# Designing a minibinder for glycine cleavage system H protein

The target is glycine cleavage system H protein.

Target sequence: TIHFTTFVCIYKHIKMNIPAELKYTKDHEWIRIDGDIATVGITDFAQGELGDIVYVEVETVDETLAQEEVFGTVEAVKTVSDLFLPLTGEIVEFNEALEDEPEKVNTDPYGEGWMIKIKFNDASEVDGLLSADDYKELIGA

Starting binder: LSREEIIAGLREAYREVREYRKRLLREYLRRGISPKEFRRRTPLSKRRRLPAAIARIFRRRLQ

Modelled complex:
């Protein structure tokens, strides 16, 4: 039998890697909503699957793109992945720290590893994003 | 080379690619070509292949 304390420690490790307050996509982006601004990056699960990130390319700042449109790419040692816009909107900022320190995506995916900020205007699209619990089910966590 | 040295070399090579693309974009903008048209004419995947100096670092597209 597992002691409650042991289960809570295991549970906290798993749950702390998928913050409850964020929204998610099936393509492993996370979204933090603050008013009409959404901050976007890739999840801890995604960075683990990709491995060491060597390059993040976003050339779409100041452009308005549609939900699910490719806004950039992330390159790891063994693979390249497209990044998909989670909400229709204008990309207003790219995290320029990633130009010199792309490893922040690996070491702090939900903090310093953020990638873009979107100014969005269709709140109904937010309702279609995955909750943390939905995302856990998606990745089998 | 250690794994960390290989990763650092890749990151440095991509910094050079990024700086080159920034210069190229400035030239395109001077000629009245929009950033969207720039990306269409110079797609990243074909123009950002790694420099020969790090050619032993292998990228494979997994399916």
């Amino acid at each position: 039998t597992i002691h409650f304390t042991t289960f809570v420690c295991i549970y906290k490790h798993i749950k702390m890697n998928i913050p409850a307050e964020l929204k998610y996509t099936k393509d492993h982006e996370w979204i933090r909503i603050d008013g009409d601004i959404a901050t976007v990056g890739i999840t801890d699960f995604a960075q683990g699957e990709l491995g060491d990130i060597v390059y993040v390319e976003v050339e779409t700042v100041d452009e308005t793109l549609a939900q699910e449109e490719v806004f950039g790419t992330v390159e790891a040692v063994k693979t390249v992945s497209d990044l998909f816009l989670p909400l229709t909107g204008e990309i207003v900022e790219f995290n320029e720290a990633l130009e010199d320190e792309p490893e922040k995506v690996n070491t702090d995916p939900y903090g310093e590893g953020w990638m873009i900020k979107i100014k969005f205007n269709d709140a109904s699209e937010v309702d279609g994003l995955l909750s943390a619990d939905d995302y856990k089910e998606l990745i089998g966590a | 080379l250690s794994r960390e040295e290989i990763i650092a070399g890749l990151r440095e090579a991509y910094r050079e690619v990024r700086e080159y693309r920034k210069r190229l974009l400035r030239e395109y903008l001077r000629r009245g070509i929009s950033p969207k048209e720039f990306r269409r004419r110079t797609p990243l995947s074909k123009r950002r292949r790694l420099p020969a100096a790090i050619a032993r670092i292998f990228r494979r597209r997994l399916q």

Every structure and binding outcome here is a computer prediction, not a measurement.

## Round 1

Problem: In the model, does R3L/Y14L/P35F in the binder tighten or loosen the complex?

Solution: It loosens the modelled complex, and the variant cannot be placed reliably. In the parent, R3 forms a salt bridge with target D52, while Y14 rests against target V54, Y55 and E75 and hydrogen-bonds to E75. Leucine can make neither polar contact, though no single change can be blamed. The starting design remains the parent.

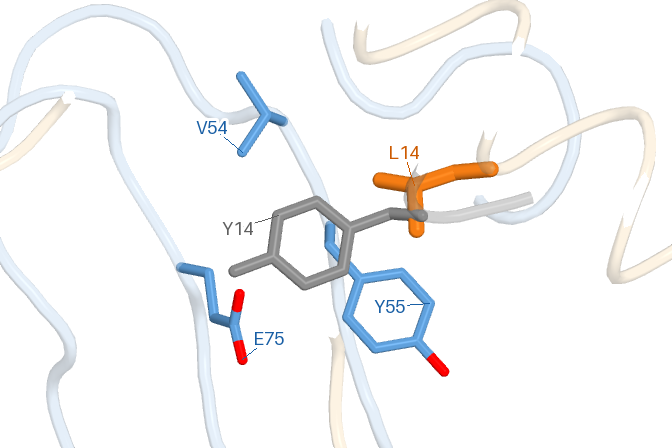
Y14L beside target V54, Y55 and E75, with the old side chain gray, the new one orange and target residues blue. Dashes in these pictures mark polar contacts in a single prediction; the discussion ignores those that don't recur across predictions.

## Round 2

Problem: Does I7M/R15K/R18Y sort as a stronger binder, a weaker binder or no change?

Solution: A weaker predicted binder, with no dependable placement. The parent's I7 lies against target D52 and V77, and its R15 and R18 hydrogen-bond to the target backbone at D100 and E99. Losing arginine's reach beside this acidic stretch may be the cost.

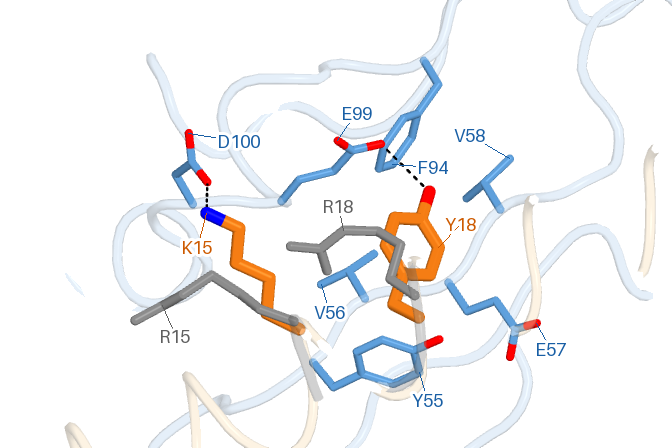
R18Y and R15K near target Y55, E99 and D100.

## Round 3

Problem: Weaker or stronger: the binder with R39F?

Solution: Weaker, in the prediction. R39, on the binder's second helix, forms a salt bridge with target E63 and a hydrogen bond to the backbone of target E59. Phenylalanine offers neither charge nor donor, which probably explains the uncertain docking.

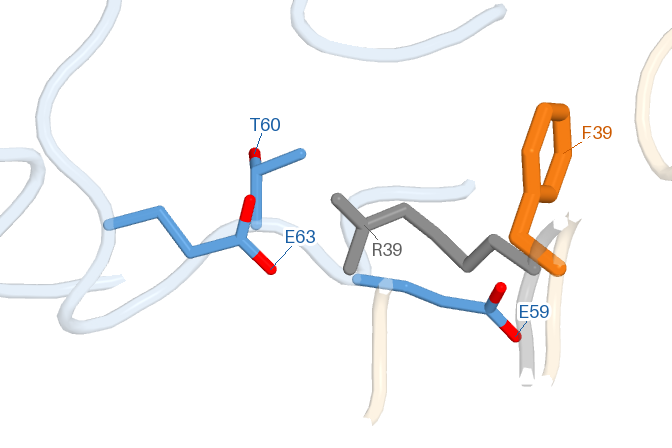
R39F overlaid on the parent's pose, near target E59, T60 and E63.

## Round 4

Problem: Is R39Y/L62V likely to strengthen binding?

Solution: No, it is predicted to weaken it, again without a clear binding position. Tyrosine can donate a hydrogen bond but cannot replace the salt bridge to target E63. Binder L62 only grazes target T79, so R39Y is the likelier cause.

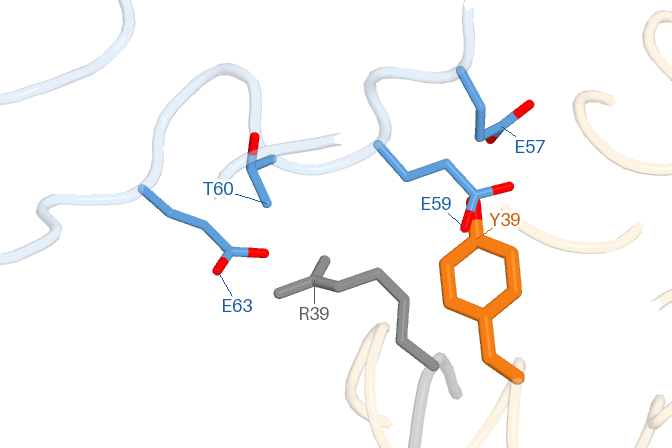
R39Y overlaid on the parent's pose, near target E57, E59 and E63.

## Round 5

Problem: Is binding better after P35Q, or not?

Solution: Better, the model predicts. Proline hardly reaches target E63, whereas glutamine hydrogen-bonds to it and to the target backbone at E59 and V61. This seems to outweigh a lost bond between binder R48 and target T73. Binder R18 also moves its backbone bond from target E99 to V56. P35Q is carried forward.

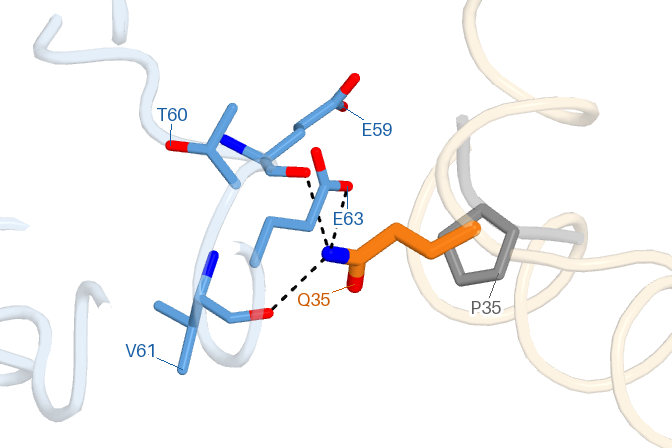
P35Q beside target E59, V61 and E63.

## Round 6

Problem: Does F38W/L44G/R49Y tighten or loosen the modelled complex?

Solution: It tightens the modelled complex. The larger W38 settles against target E59, which phenylalanine only brushed. G44 gives up a faint touch on target Y55 and E57, and Y49 loses contact with target V80. Elsewhere, binder K46 gains salt bridges to target E57 and E75, perhaps helped by a more flexible loop, while binder R15 loses its bond to target D100. All three changes join the parent, their separate contributions unknown.

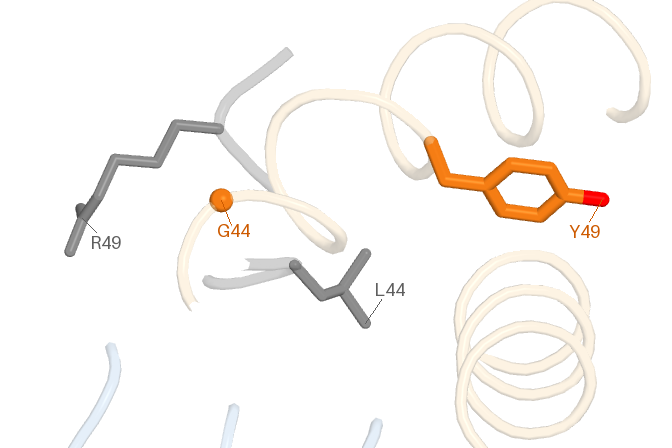
L44G and R49Y, with the old binder overlaid on the new pose.

## Round 7

Problem: Which bin fits W38F/K46M: stronger binder, weaker binder or no change?

Solution: Weaker binder, as computed. M46 leans on target Y55 but gives up the salt bridges to target E57 and E75, and F38 scarcely meets target E59. Either loss could matter, and the parent stays.

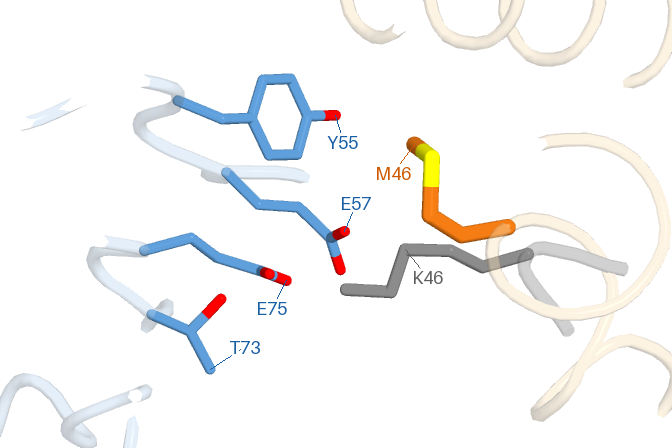
K46M among target Y55, E57, T73 and E75.

## Round 8

Problem: Weaker or stronger: the binder carrying Q35N?

Solution: Weaker, by prediction. Asparagine keeps the bond to the backbone of target E59 but loses those to target V61 and E63. It carries the same amide on a shorter side chain, so reach appears to matter.

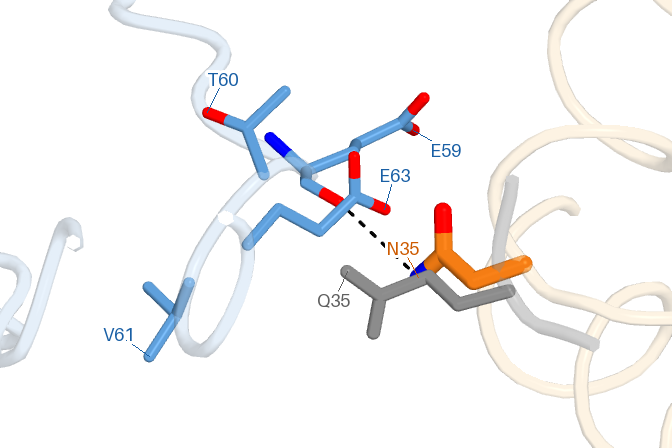
Q35N beside target E59, V61 and E63.

## Round 9

Problem: Is R15A/R18H/R39E likely to strengthen binding?

Solution: No, predicted binding is far weaker, and no trustworthy arrangement emerges. The parent's R18 lies against target Y55 and bonds to the target backbone at V56 and E99, a span histidine probably cannot cover. R39E puts a negative charge where arginine paired with target E63, so repulsion may add to the loss.

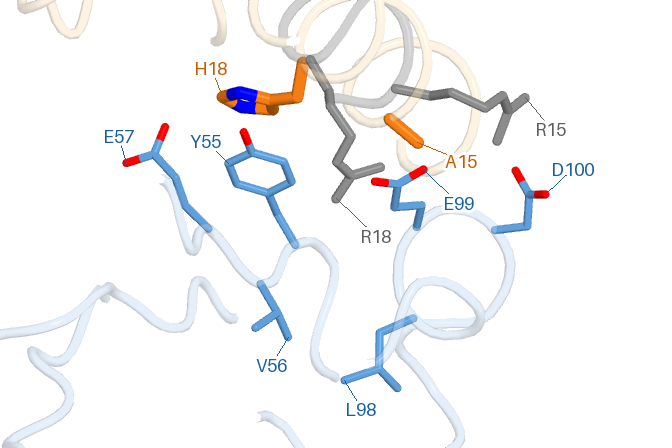
R18H and R15A overlaid on the parent's pose, near target Y55, V56, E99 and D100.

## Round 10

Problem: Is binding better after Y14E/R18W/R21I, or not?

Solution: Not better. It is predicted to be much worse, with the binder's position left uncertain. Y14E trades a ring resting on target V54 and Y55 for an acid near target E75. R21I removes a salt bridge to target E59, and R18W replaces the arginine that bonds to the target backbone. Each plausibly contributes.

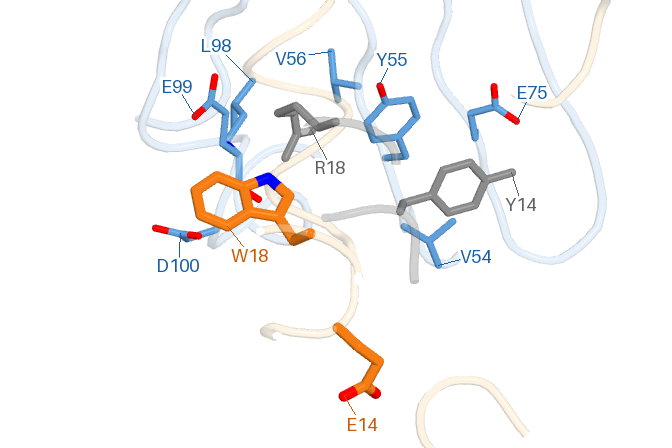
R18W and Y14E overlaid on the parent's pose, near target V54, Y55, E75 and E99.

## Round 11

Problem: In the model, does E19R/R30A/R61L tighten or loosen the complex?

Solution: It tightens the computed complex. None of the new residues holds a steady target contact, but binder E19 sat close to target E99, so the change may relieve repulsion. Nearby, binder R15 now rests on target E99 and D100 and regains its bond to the D100 backbone. The three changes are kept together.

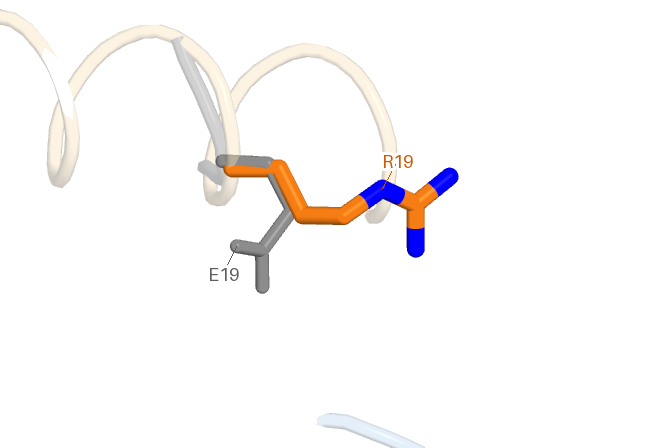
E19R on the binder.

## Round 12

Problem: Does R15I/R18Y/R21Y sort as stronger, weaker or unchanged?

Solution: A far weaker predicted binder, which the model cannot dock with confidence. The parent's arginines bond to the target backbone at D100 and V56 and pair with target E59. Neutral replacements probably suit this acidic surface poorly.

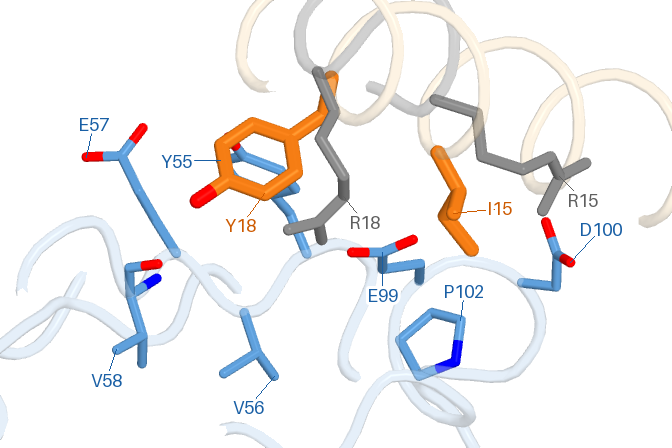
R18Y and R15I overlaid on the parent's pose, near target Y55, V56, E99 and D100.

## Round 13

Problem: Weaker or stronger: the binder with W38V?

Solution: Much weaker in the model, with no reliable placement. Small, branched valine probably cannot cover target E59 as tryptophan does, and it is less suited to a helix. Designs with F38 can still dock, which suggests that aromatic bulk matters here.

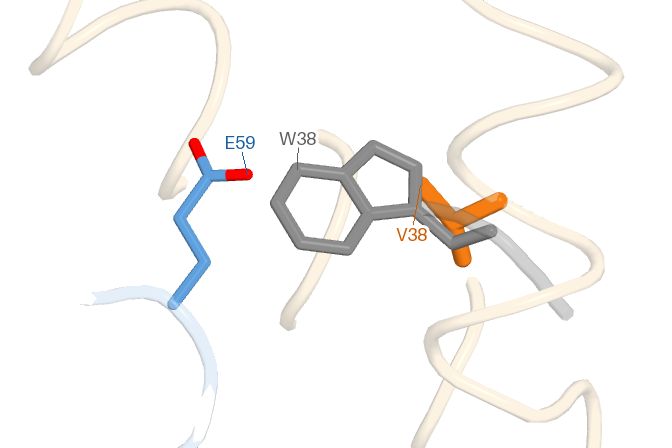
W38V overlaid on the parent's pose, near target E59.

## Round 14

Problem: Is W38R/R39N likely to strengthen binding?

Solution: No, it is expected to weaken it greatly, and the docking is unresolved. The binder loses both the ring against target E59 and the arginine paired with target E63. A positive charge one position earlier apparently cannot compensate.

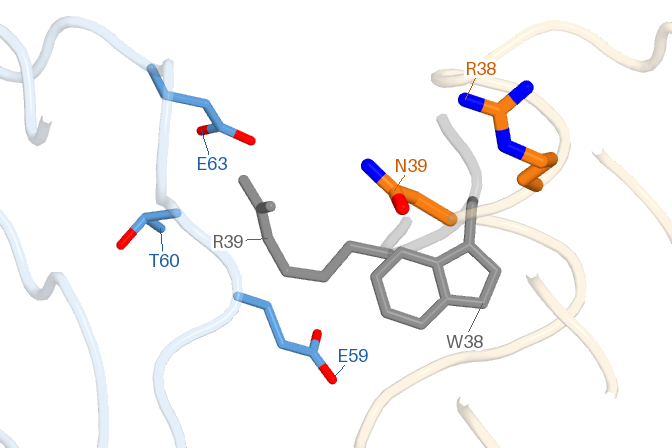
R39N and W38R near target E59, T60 and E63.

## Round 15

Problem: Is binding better after E5Q, or not?

Solution: Not better; predicted binding is about the same. Neither side chain has a lasting contact with the target, so removing this negative charge seems to matter little. The parent keeps E5.

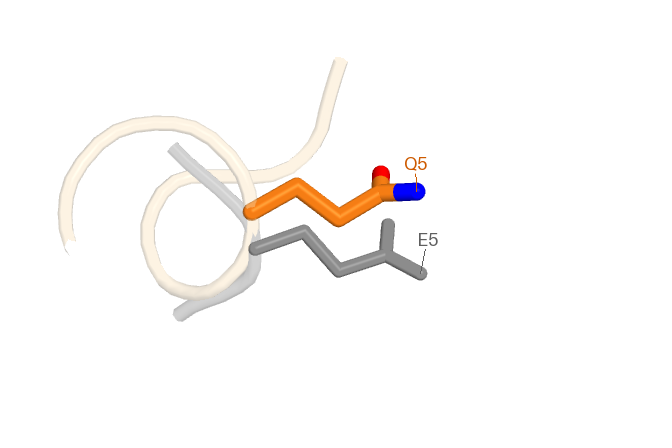
E5Q on the binder.

## Round 16

Problem: Does L24E/I54L tighten or loosen the modelled complex?

Solution: It tightens the modelled complex, and both changes are kept. Neither binder position steadily touches the target, before or after. Binder R39 gains packing against target E59, but the contacts do not explain how the changes help.

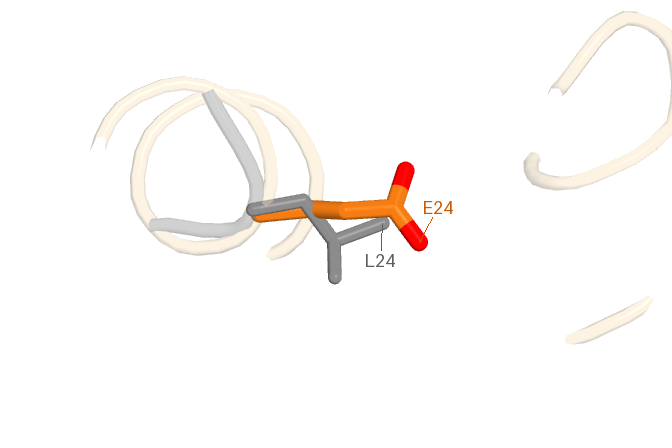
L24E on the binder.

## What the predictions favor

The best design comes from round 16 and is predicted to bind far better than the start. It carries E19R/L24E/R30A/P35Q/F38W/L44G/R49Y/I54L/R61L.

Final binder: LSREEIIAGLREAYREVRRYRKRELREYLARGISQKEWRRRTPGSKRRYLPAALARIFRRLLQ

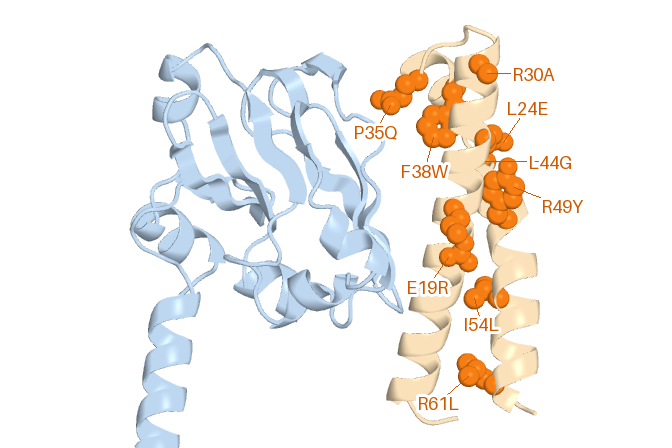
The final complex, with the target pale blue, the binder pale orange and side chains that differ from the start as orange spheres.

The predictions favor long, positively charged side chains around a small hydrophobic patch. On the binder's first helix, I7, L10 and Y14 cover target V77, V54 and Y55, with Y14 also bonding to target E75. Binder R3, R11, R21 and K22 pair with target D52, E103, E59 and E99 respectively, while R11, R15 and R18 bond to the target backbone. None of these positions is changed alone, so their individual importance is inferred.

The clearest evidence lies on the second helix. Position 35 favors glutamine, long enough to reach target E59, V61 and E63. Position 38 favors a large aromatic ring against target E59, and position 39 an arginine paired with target E63. On the third helix, K46 bridges target E57 and E75.

The predictions argue against shortening Q35, putting a small residue at binder position 38, replacing interface arginines with neutral residues, or placing acids beside the target's glutamates.